The target is a bacterial BrnT family toxin.

Target sequence: MKIEKVVIPAGIENKIESKHNVRVNEIRQALINEPRIRFAEKGNVKGNDVYVAFGRTFGGRYLSVFFVYKPENKTGIVISARDMTKKERKAYGKK

Starting binder: QEITMLELLNFIFDIFVKDIKTVSDVRSKFKSLEEEVKEFMKKFKVKRPEYFLDISANELAEILLEILISKVEEKEKKEKKQ

Predicted structure:
Amino acid sequence: MKIEKVVIPAGIENKIESKHNVRVNEIRQALINEPRIRFAEKGNVKGNDVYVAFGRTFGGRYLSVFFVYKPENKTGIVISARDMTKKERKAYGKK
Amino acid sequence: QEITMLELLNFIFDIFVKDIKTVSDVRSKFKSLEEEVKEFMKKFKVKRPEYFLDISANELAEILLEILISKVEEKEKKEKKQ
Repeated sequence: MKIEKVVIPAGIENKIESKHNVRVNEIRQALINEPRIRFAEKGNVKGNDVYVAFGRTFGGRYLSVFFVYKPENKTGIVISARDMTKKERKAYGKK
Repeated sequence: QEITMLELLNFIFDIFVKDIKTVSDVRSKFKSLEEEVKEFMKKFKVKRPEYFLDISANELAEILLEILISKVEEKEKKEKKQ
């Protein structure tokens, strides 16, 4: 999977910042810094599947970023982001 | 009676995609989109996986708006190549 465009709706950005203290630039960094991407949920509309990207910010923060992927224009539409859980961080480190 | 958040997105997407030809049309429909999401969430018990926890009708409508814009942009690109 290749992500060429990242869209973060304004209300989603505000929710993620207030609830999880994750900045938009941290989300963008996690999506470009060698992310591990996994399927999260199948959509019923073609091209609306949900994926999770496990990635690190440049400051070393471990994030799980949830997004709808649109393969027709290689766009990730961010729906949530948070710090990785302990299990996710352990799995990310083992590669 | 319980539907997933993605099933909700799919149903509302199908309602709007037939009548929308341009990105401008999608943006002009945002308030109607928000109202449809609100009505649907009243009508159905919507399953909330962890990553949809605490997403409001307004925020879900914003996600749907971006999905619709992406679809319309592809349609516009195909029509320009005629």

Every complex described here was modeled by computer, so the binding outcomes are predictions rather than measurements.

In round 1, the predicted binding call for Glu50 to Lys with Glu62 to Ile was a large loss. The binder's Glu50, in a loop, had formed a salt bridge with target Arg82, and its Glu62, in helix 3, had rested against target Pro9 and hydrogen bonded to the Gly11 backbone. The variant could not be placed reliably on the target. Lysine would face a like charge and isoleucine has no hydrogen-bonding side chain, so either could have contributed.

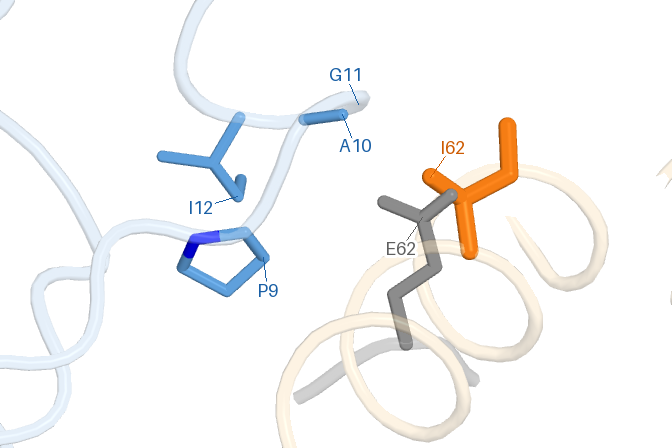
Glu62 to Ile beside target Pro9, Ala10, Gly11 and Ile12, with the old side chain gray, the new one orange and the target's residues blue. Dashes in these pictures mark polar contacts in a single prediction; a bond that most other predictions lack is treated as absent in the text.

In round 2, introducing Asn10 to Ser was predicted to raise binding. In the binder's helix 1, the asparagine had leaned on Val45 in a target loop, whereas the smaller serine only grazed target Asn48. These contacts did not explain the gain. The variant became the current lead.

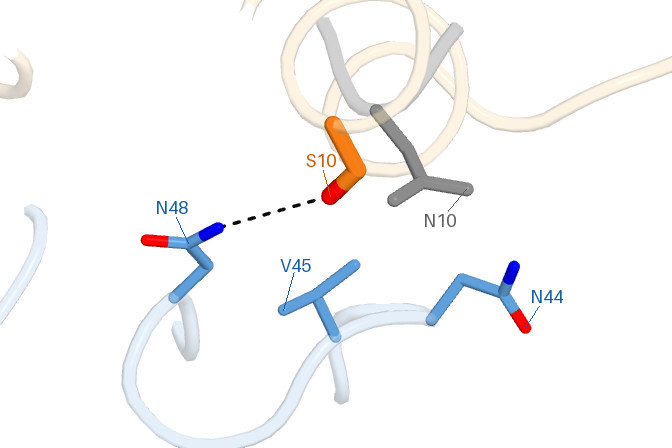
Asn10 to Ser near target Asn44, Val45 and Asn48.

In round 3, as a result of Asp14 to Lys and Glu62 to Gln, predicted affinity was gained. The binder's Asp14, in helix 1, had no stable partner, and the lysine just reached target Val45. Gln62 gave up the contact with target Pro9 but hydrogen bonded to the backbone of Ala10 as well as Gly11. A neutral amide can both donate and accept hydrogen bonds, which may suit exposed backbone. Neither replacement could be credited alone, and both were carried forward.

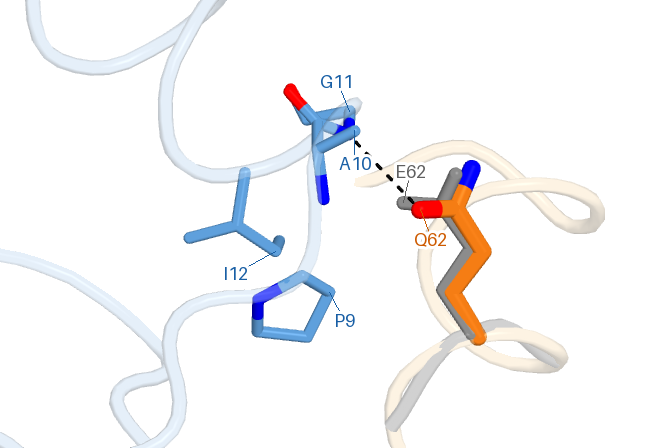
Glu62 to Gln beside target Pro9, Ala10, Gly11 and Ile12.

In round 4, should the binder carry Glu50 to Asp and Ser70 to Pro, its affinity was expected to fall sharply. The binder's Ser70, in helix 3, had touched target Lys70 and hydrogen bonded to target Asn73, partly through backbone. No dependable complex emerged for the variant. Proline lacks a backbone NH and tends to break helices, while the shorter aspartate might not reach target Arg82.

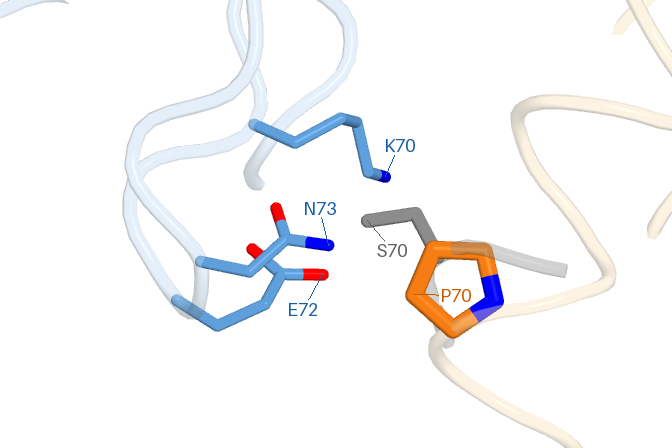
Ser70 to Pro near target Lys70, Glu72 and Asn73.

In round 5, in terms of predicted binding, Ser10 to Asn with Ser70 to Asn was an improvement over the current lead. The binder's Ser10 had by then settled against target Asn44 and Val45. The restored asparagine kept Val45 and hydrogen bonded to Asn44 and Asn48. Binder Asn70, like the serine, met target Lys70 and hydrogen bonded to Asn73, and binder Thr4 gained a hydrogen bond to target Glu41. Since serine had beaten asparagine at position 10 earlier, either that preference depended on context or Asn70 supplied the gain. This pair became part of the current lead.

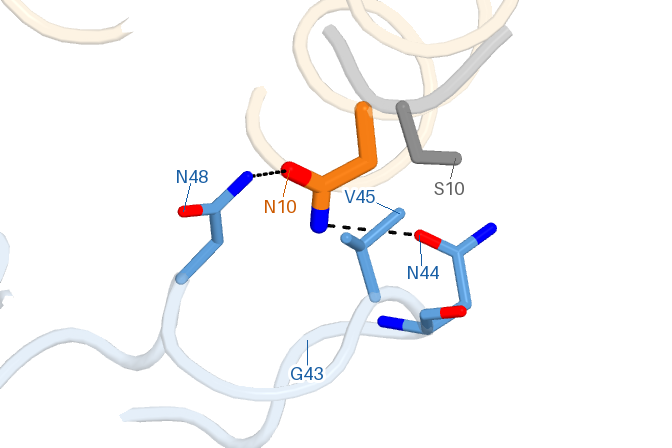
Ser10 to Asn beside target Gly43, Asn44, Val45 and Asn48.

In round 6, relative to the current lead, Lys38 to Glu with Glu59 to Leu was predicted to bind far worse. The binder's Lys38, in helix 2, had no lasting target contact. Its Glu59, in helix 3, had lain against target Ile12 and formed a salt bridge with Lys15. The variant found no convincing position. Leucine cannot pair with a charge, making it the likelier cause, although the charge reversal at position 38 could have disturbed the binder itself.

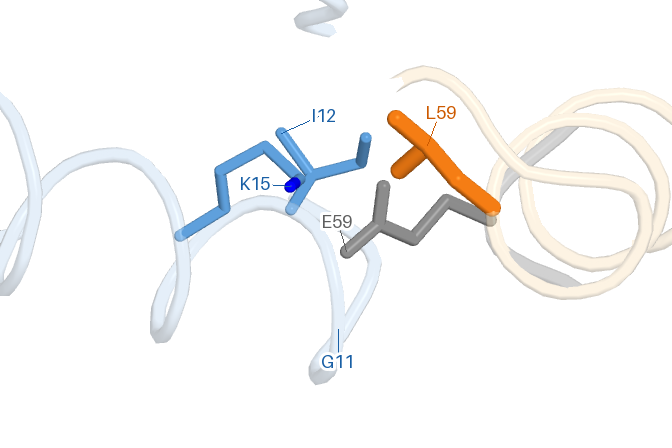
Glu59 to Leu, laid onto the earlier design's pose, with target Gly11, Ile12 and Lys15.

In round 7, the computed call for Glu59 to Leu with Lys71 to Asp was a large loss. The binder's Lys71, in helix 3, had made no regular contact, and again the complex was too uncertain to read. A repeat loss with Leu59 added suspicion that the bridge to target Lys15 mattered, without isolating it.

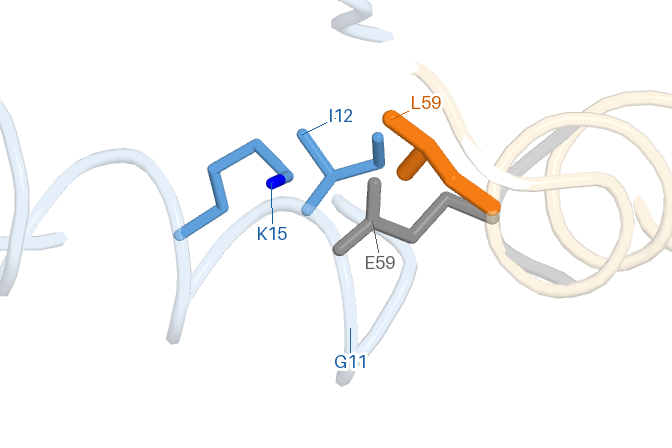
Glu59 to Leu, overlaid on the earlier design's pose, near target Gly11, Ile12 and Lys15.

In round 8, introducing Asn70 to Gly and Glu74 to Lys was predicted to lower binding greatly. Glycine lost the binder's contact with target Lys70 and its hydrogen bond to Asn73. The binder's Glu74, further along helix 3, had sat against target Glu72 despite their like charges, yet the lysine hardly reached it. The lost contacts and glycine's weak helix preference may have outweighed any relief from repulsion.

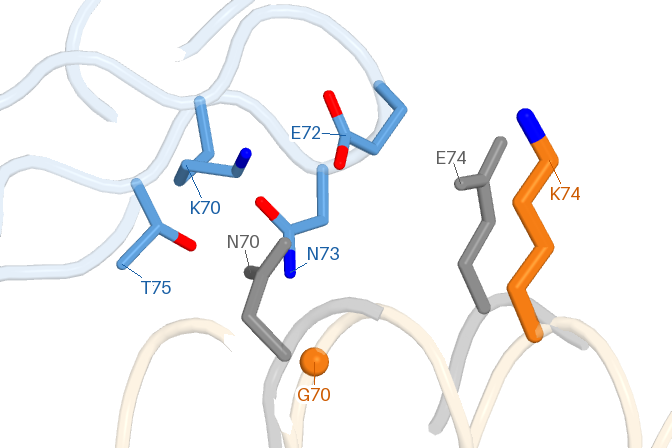
Asn70 to Gly and Glu74 to Lys, with target Lys70, Glu72, Asn73 and Thr75.

In round 9, as a result of Ile63 to Leu, much predicted affinity was lost. Both side chains, projecting from the binder's helix 3, met target Ile12 and Ile79. Elsewhere, however, binder Asn10 lost its hydrogen bond to target Asn44, Asp54 its packing with Lys19, and Glu59 its contact with Ile12. Leucine branches further from the backbone than isoleucine, so this hydrophobic patch seemed sensitive to shape.

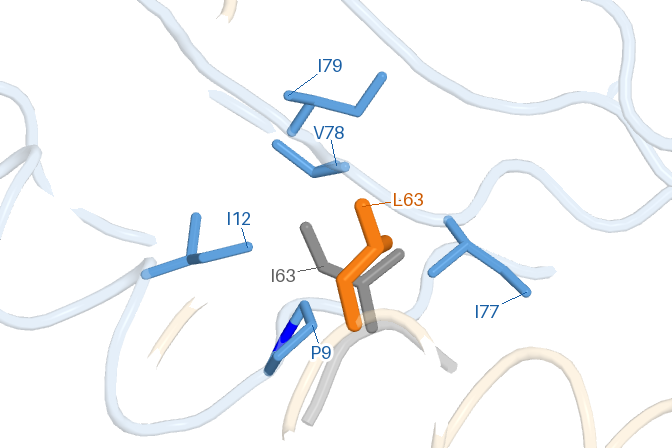
Ile63 to Leu among target Pro9, Ile12, Ile77, Val78 and Ile79.

In round 10, with Ile63 to Phe and Lys71 to Asp in the binder, affinity was expected to drop steeply. The phenylalanine left target Ile12 and spread over Val68, Ile77, Val78 and Ile79, while Asp71 formed a new salt bridge with target Lys70. Binder Thr4, Asn10 and Phe13 all lost contacts. The bulky ring may have reseated the binder, but the two replacements could not be separated.

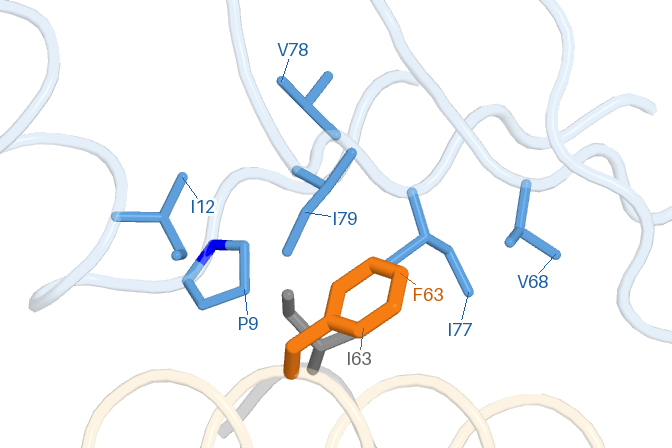
Ile63 to Phe among target Pro9, Ile12, Val68, Ile77, Val78 and Ile79.

In round 11, in terms of modeled binding, Ile55 to Phe was a step backward from the current lead. In a binder loop, the isoleucine had lightly brushed target Ile12, Lys15 and Ile79. The ring pressed more firmly on Ile12, but binder Thr4 and Leu6 lost target Glu41, and Asn10 lost its bond to Asn44. Extra bulk here perhaps shifted the rest of the interface.

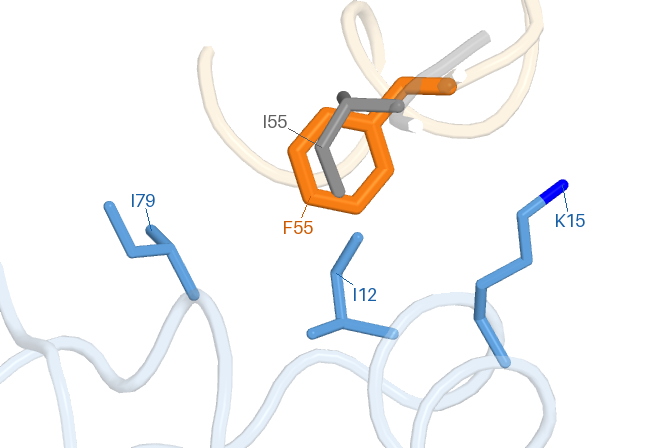
Ile55 to Phe near target Ile12, Lys15 and Ile79.

In round 12, relative to the current lead, Leu6 to Ile with Phe13 to Tyr probably bound worse, by prediction. Both helix 1 positions kept their target partners: Glu41, Gly43 and Val50 for position 6, and Val45 for position 13. Binder Tyr51 slipped off target Ala40 and Asp54 loosened from Lys19, but the contacts offered no clear cause.

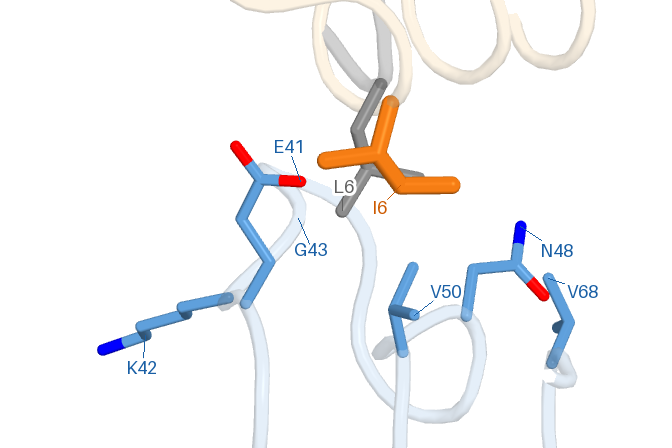
Leu6 to Ile with target Glu41, Gly43, Asn48 and Val50.

In round 13, the predicted call for Leu8 to Ile with Phe13 to Lys was a large loss. The binder's position 8, in helix 1, stayed clear of the target either way. Lys13 gave up the ring's contact with target Val45, and binder Thr4, Leu6 and Asn10 lost contacts too. A flexible, charged side chain is probably a poor cover for valine, though Ile8 might also have altered the binder's fold.

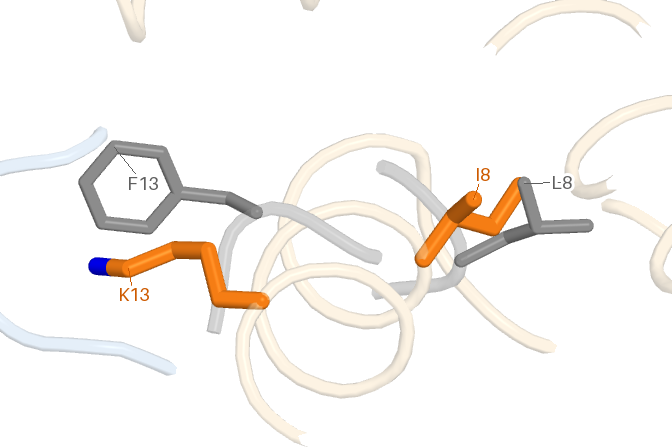
Phe13 to Lys and Leu8 to Ile, with the old binder laid onto the new pose and no target residue close enough to draw.

In round 14, introducing Tyr51 to His was predicted to leave binding about intact. The binder's loop tyrosine had nestled against target Ala40, Val50 and Phe66 and hydrogen bonded to Glu41. Histidine preserved all but Ala40 and added Ile79, suggesting that another polar aromatic ring could do the same job. With no clear gain, the current lead kept its tyrosine.

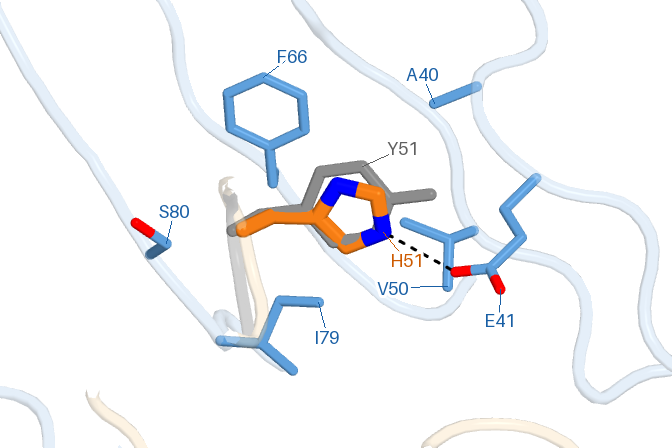
Tyr51 to His among target Ala40, Glu41, Val50, Phe66 and Ile79.

In round 15, as a result of Glu50 to Ala and Glu74 to Leu, computed affinity fell heavily. Alanine removed the binder's salt bridge to target Arg82, while Leu74 lay against target Glu72 and Asn73. Binder Phe13 and Lys14 also left target Val45. Losing the bridge was a plausible cause, though an uncharged, greasy residue at 74 might also have suited its polar neighbors poorly.

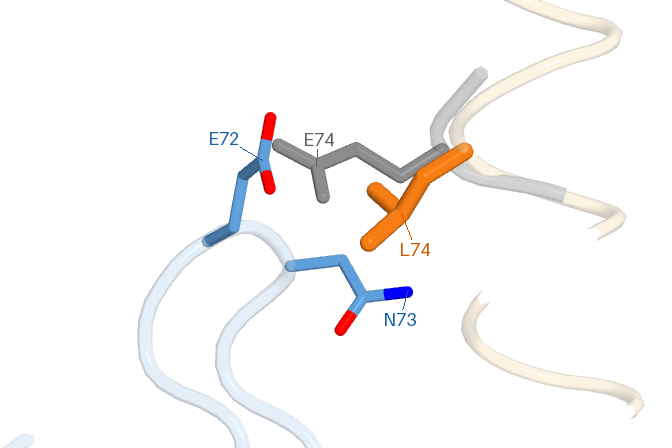
Glu74 to Leu beside target Glu72 and Asn73.

In round 16, should the binder carry Lys71 to Asp alone, its affinity was expected to fall a long way. The aspartate made a salt bridge with target Lys70, where the lysine had made no stable contact. Meanwhile binder Leu6 lost target Gly43, and Asn10 lost its bonds to Asn44 and Asn48. The new bridge may have drawn the binder out of position, or aspartate may have weakened helix 3. This replacement could therefore have accounted for the losses in rounds 7 and 10.

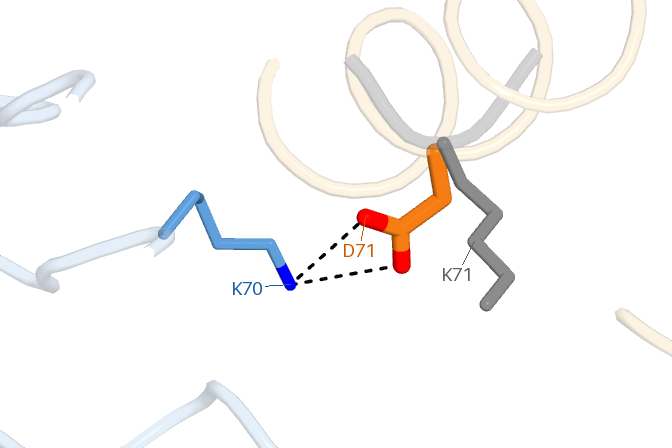
Lys71 to Asp beside target Lys70.

In round 17, in terms of predicted binding, Tyr51 to Val with Glu59 to His was a long step backward. The modeling gave no trustworthy arrangement. Valine offers neither a ring for target Val50 and Phe66 nor a hydrogen bond for Glu41, and histidine lacks the negative charge that paired with Lys15. Either might have been enough.

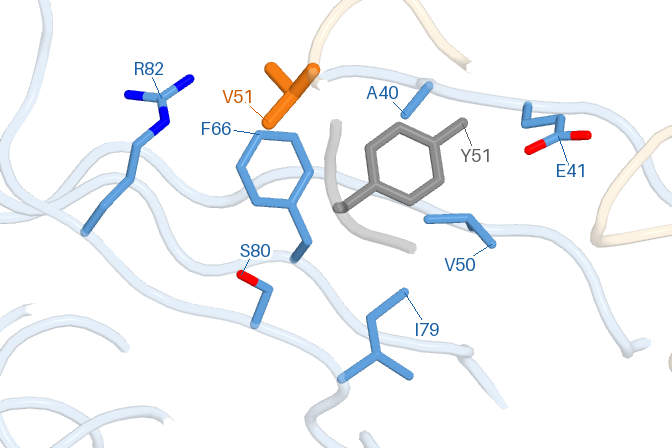
Tyr51 to Val, laid onto the earlier design's pose, with target Ala40, Glu41, Val50, Phe66 and Ile79.

In round 18, relative to the current lead, Phe52 to Trp with Ile63 to Leu was predicted to bind much worse. In the binder's loop, tryptophan kept the phenylalanine's contact with target Ile79 and added a hydrogen bond to Glu41. Leu63 retained Ile79 but traded Ile12 for Pro9. Since Leu63 had fared badly alone, the result showed only that tryptophan did not rescue it.

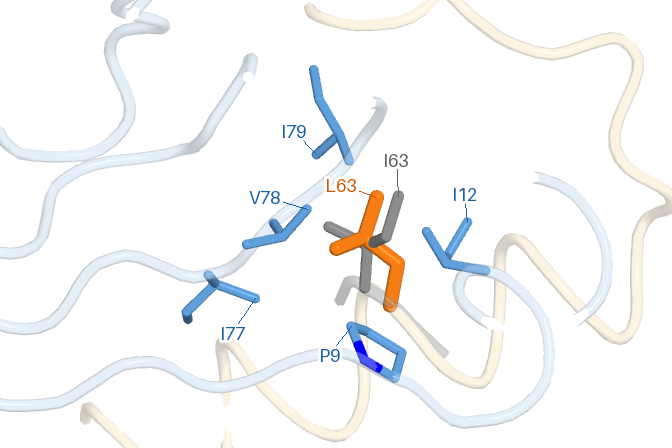
Ile63 to Leu with target Pro9, Ile12, Ile77, Val78 and Ile79.

The best design was the one from round 5, predicted to bind far better than the start, with a confidently modeled interface. It carried Asp14 to Lys, Glu62 to Gln and Ser70 to Asn, with position 10 back at asparagine.

Final binder: QEITMLELLNFIFKIFVKDIKTVSDVRSKFKSLEEEVKEFMKKFKVKRPEYFLDISANELAQILLEILINKVEEKEKKEKKQ

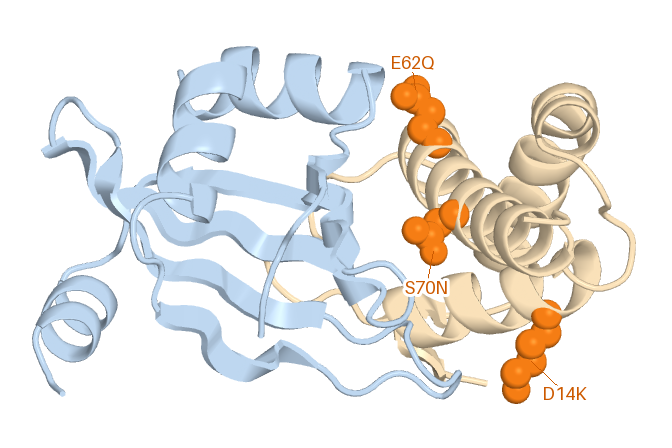
The whole final complex, with the target pale blue, the binder pale orange and the side chains that differ from the start as orange spheres.

The predictions favor a closely fitted hydrophobic center. The binder's Ile63 covered target Ile12 and Ile79 and did not tolerate even leucine, while Ile55 fared better than a bulkier ring. Position 51 accepted tyrosine or histidine, polar rings that lay against target Val50 and Phe66 and bonded to Glu41. Binder Phe52 on target Ile79, and Glu66 and Ile67 on target Ile77, completed this surface, though their roles were not isolated. In helix 1, the favored designs kept Leu6 by target Gly43 and Val50, Phe13 and Lys14 by Val45, and a small polar residue at position 10.

Around that center, the predictions favor acidic binder residues facing the target's positive charges: Glu50 for Arg82, Glu59 for Lys15 and Asp54 for Lys19. Every variant that changed Glu50 or Glu59 did far worse, although each carried another replacement, and Asp54 was never varied. Neutral amides appeared to suit position 62, by the target's Gly11 backbone, and position 70, by Asn73. The predictions argue against aspartate at 71 and, less directly, against proline or glycine at 70 and lysine at 13. A new salt bridge or a larger hydrophobic contact was no guarantee of better predicted binding, and it often came with lost contacts between helix 1 and the target stretch from Glu41 to Asn48.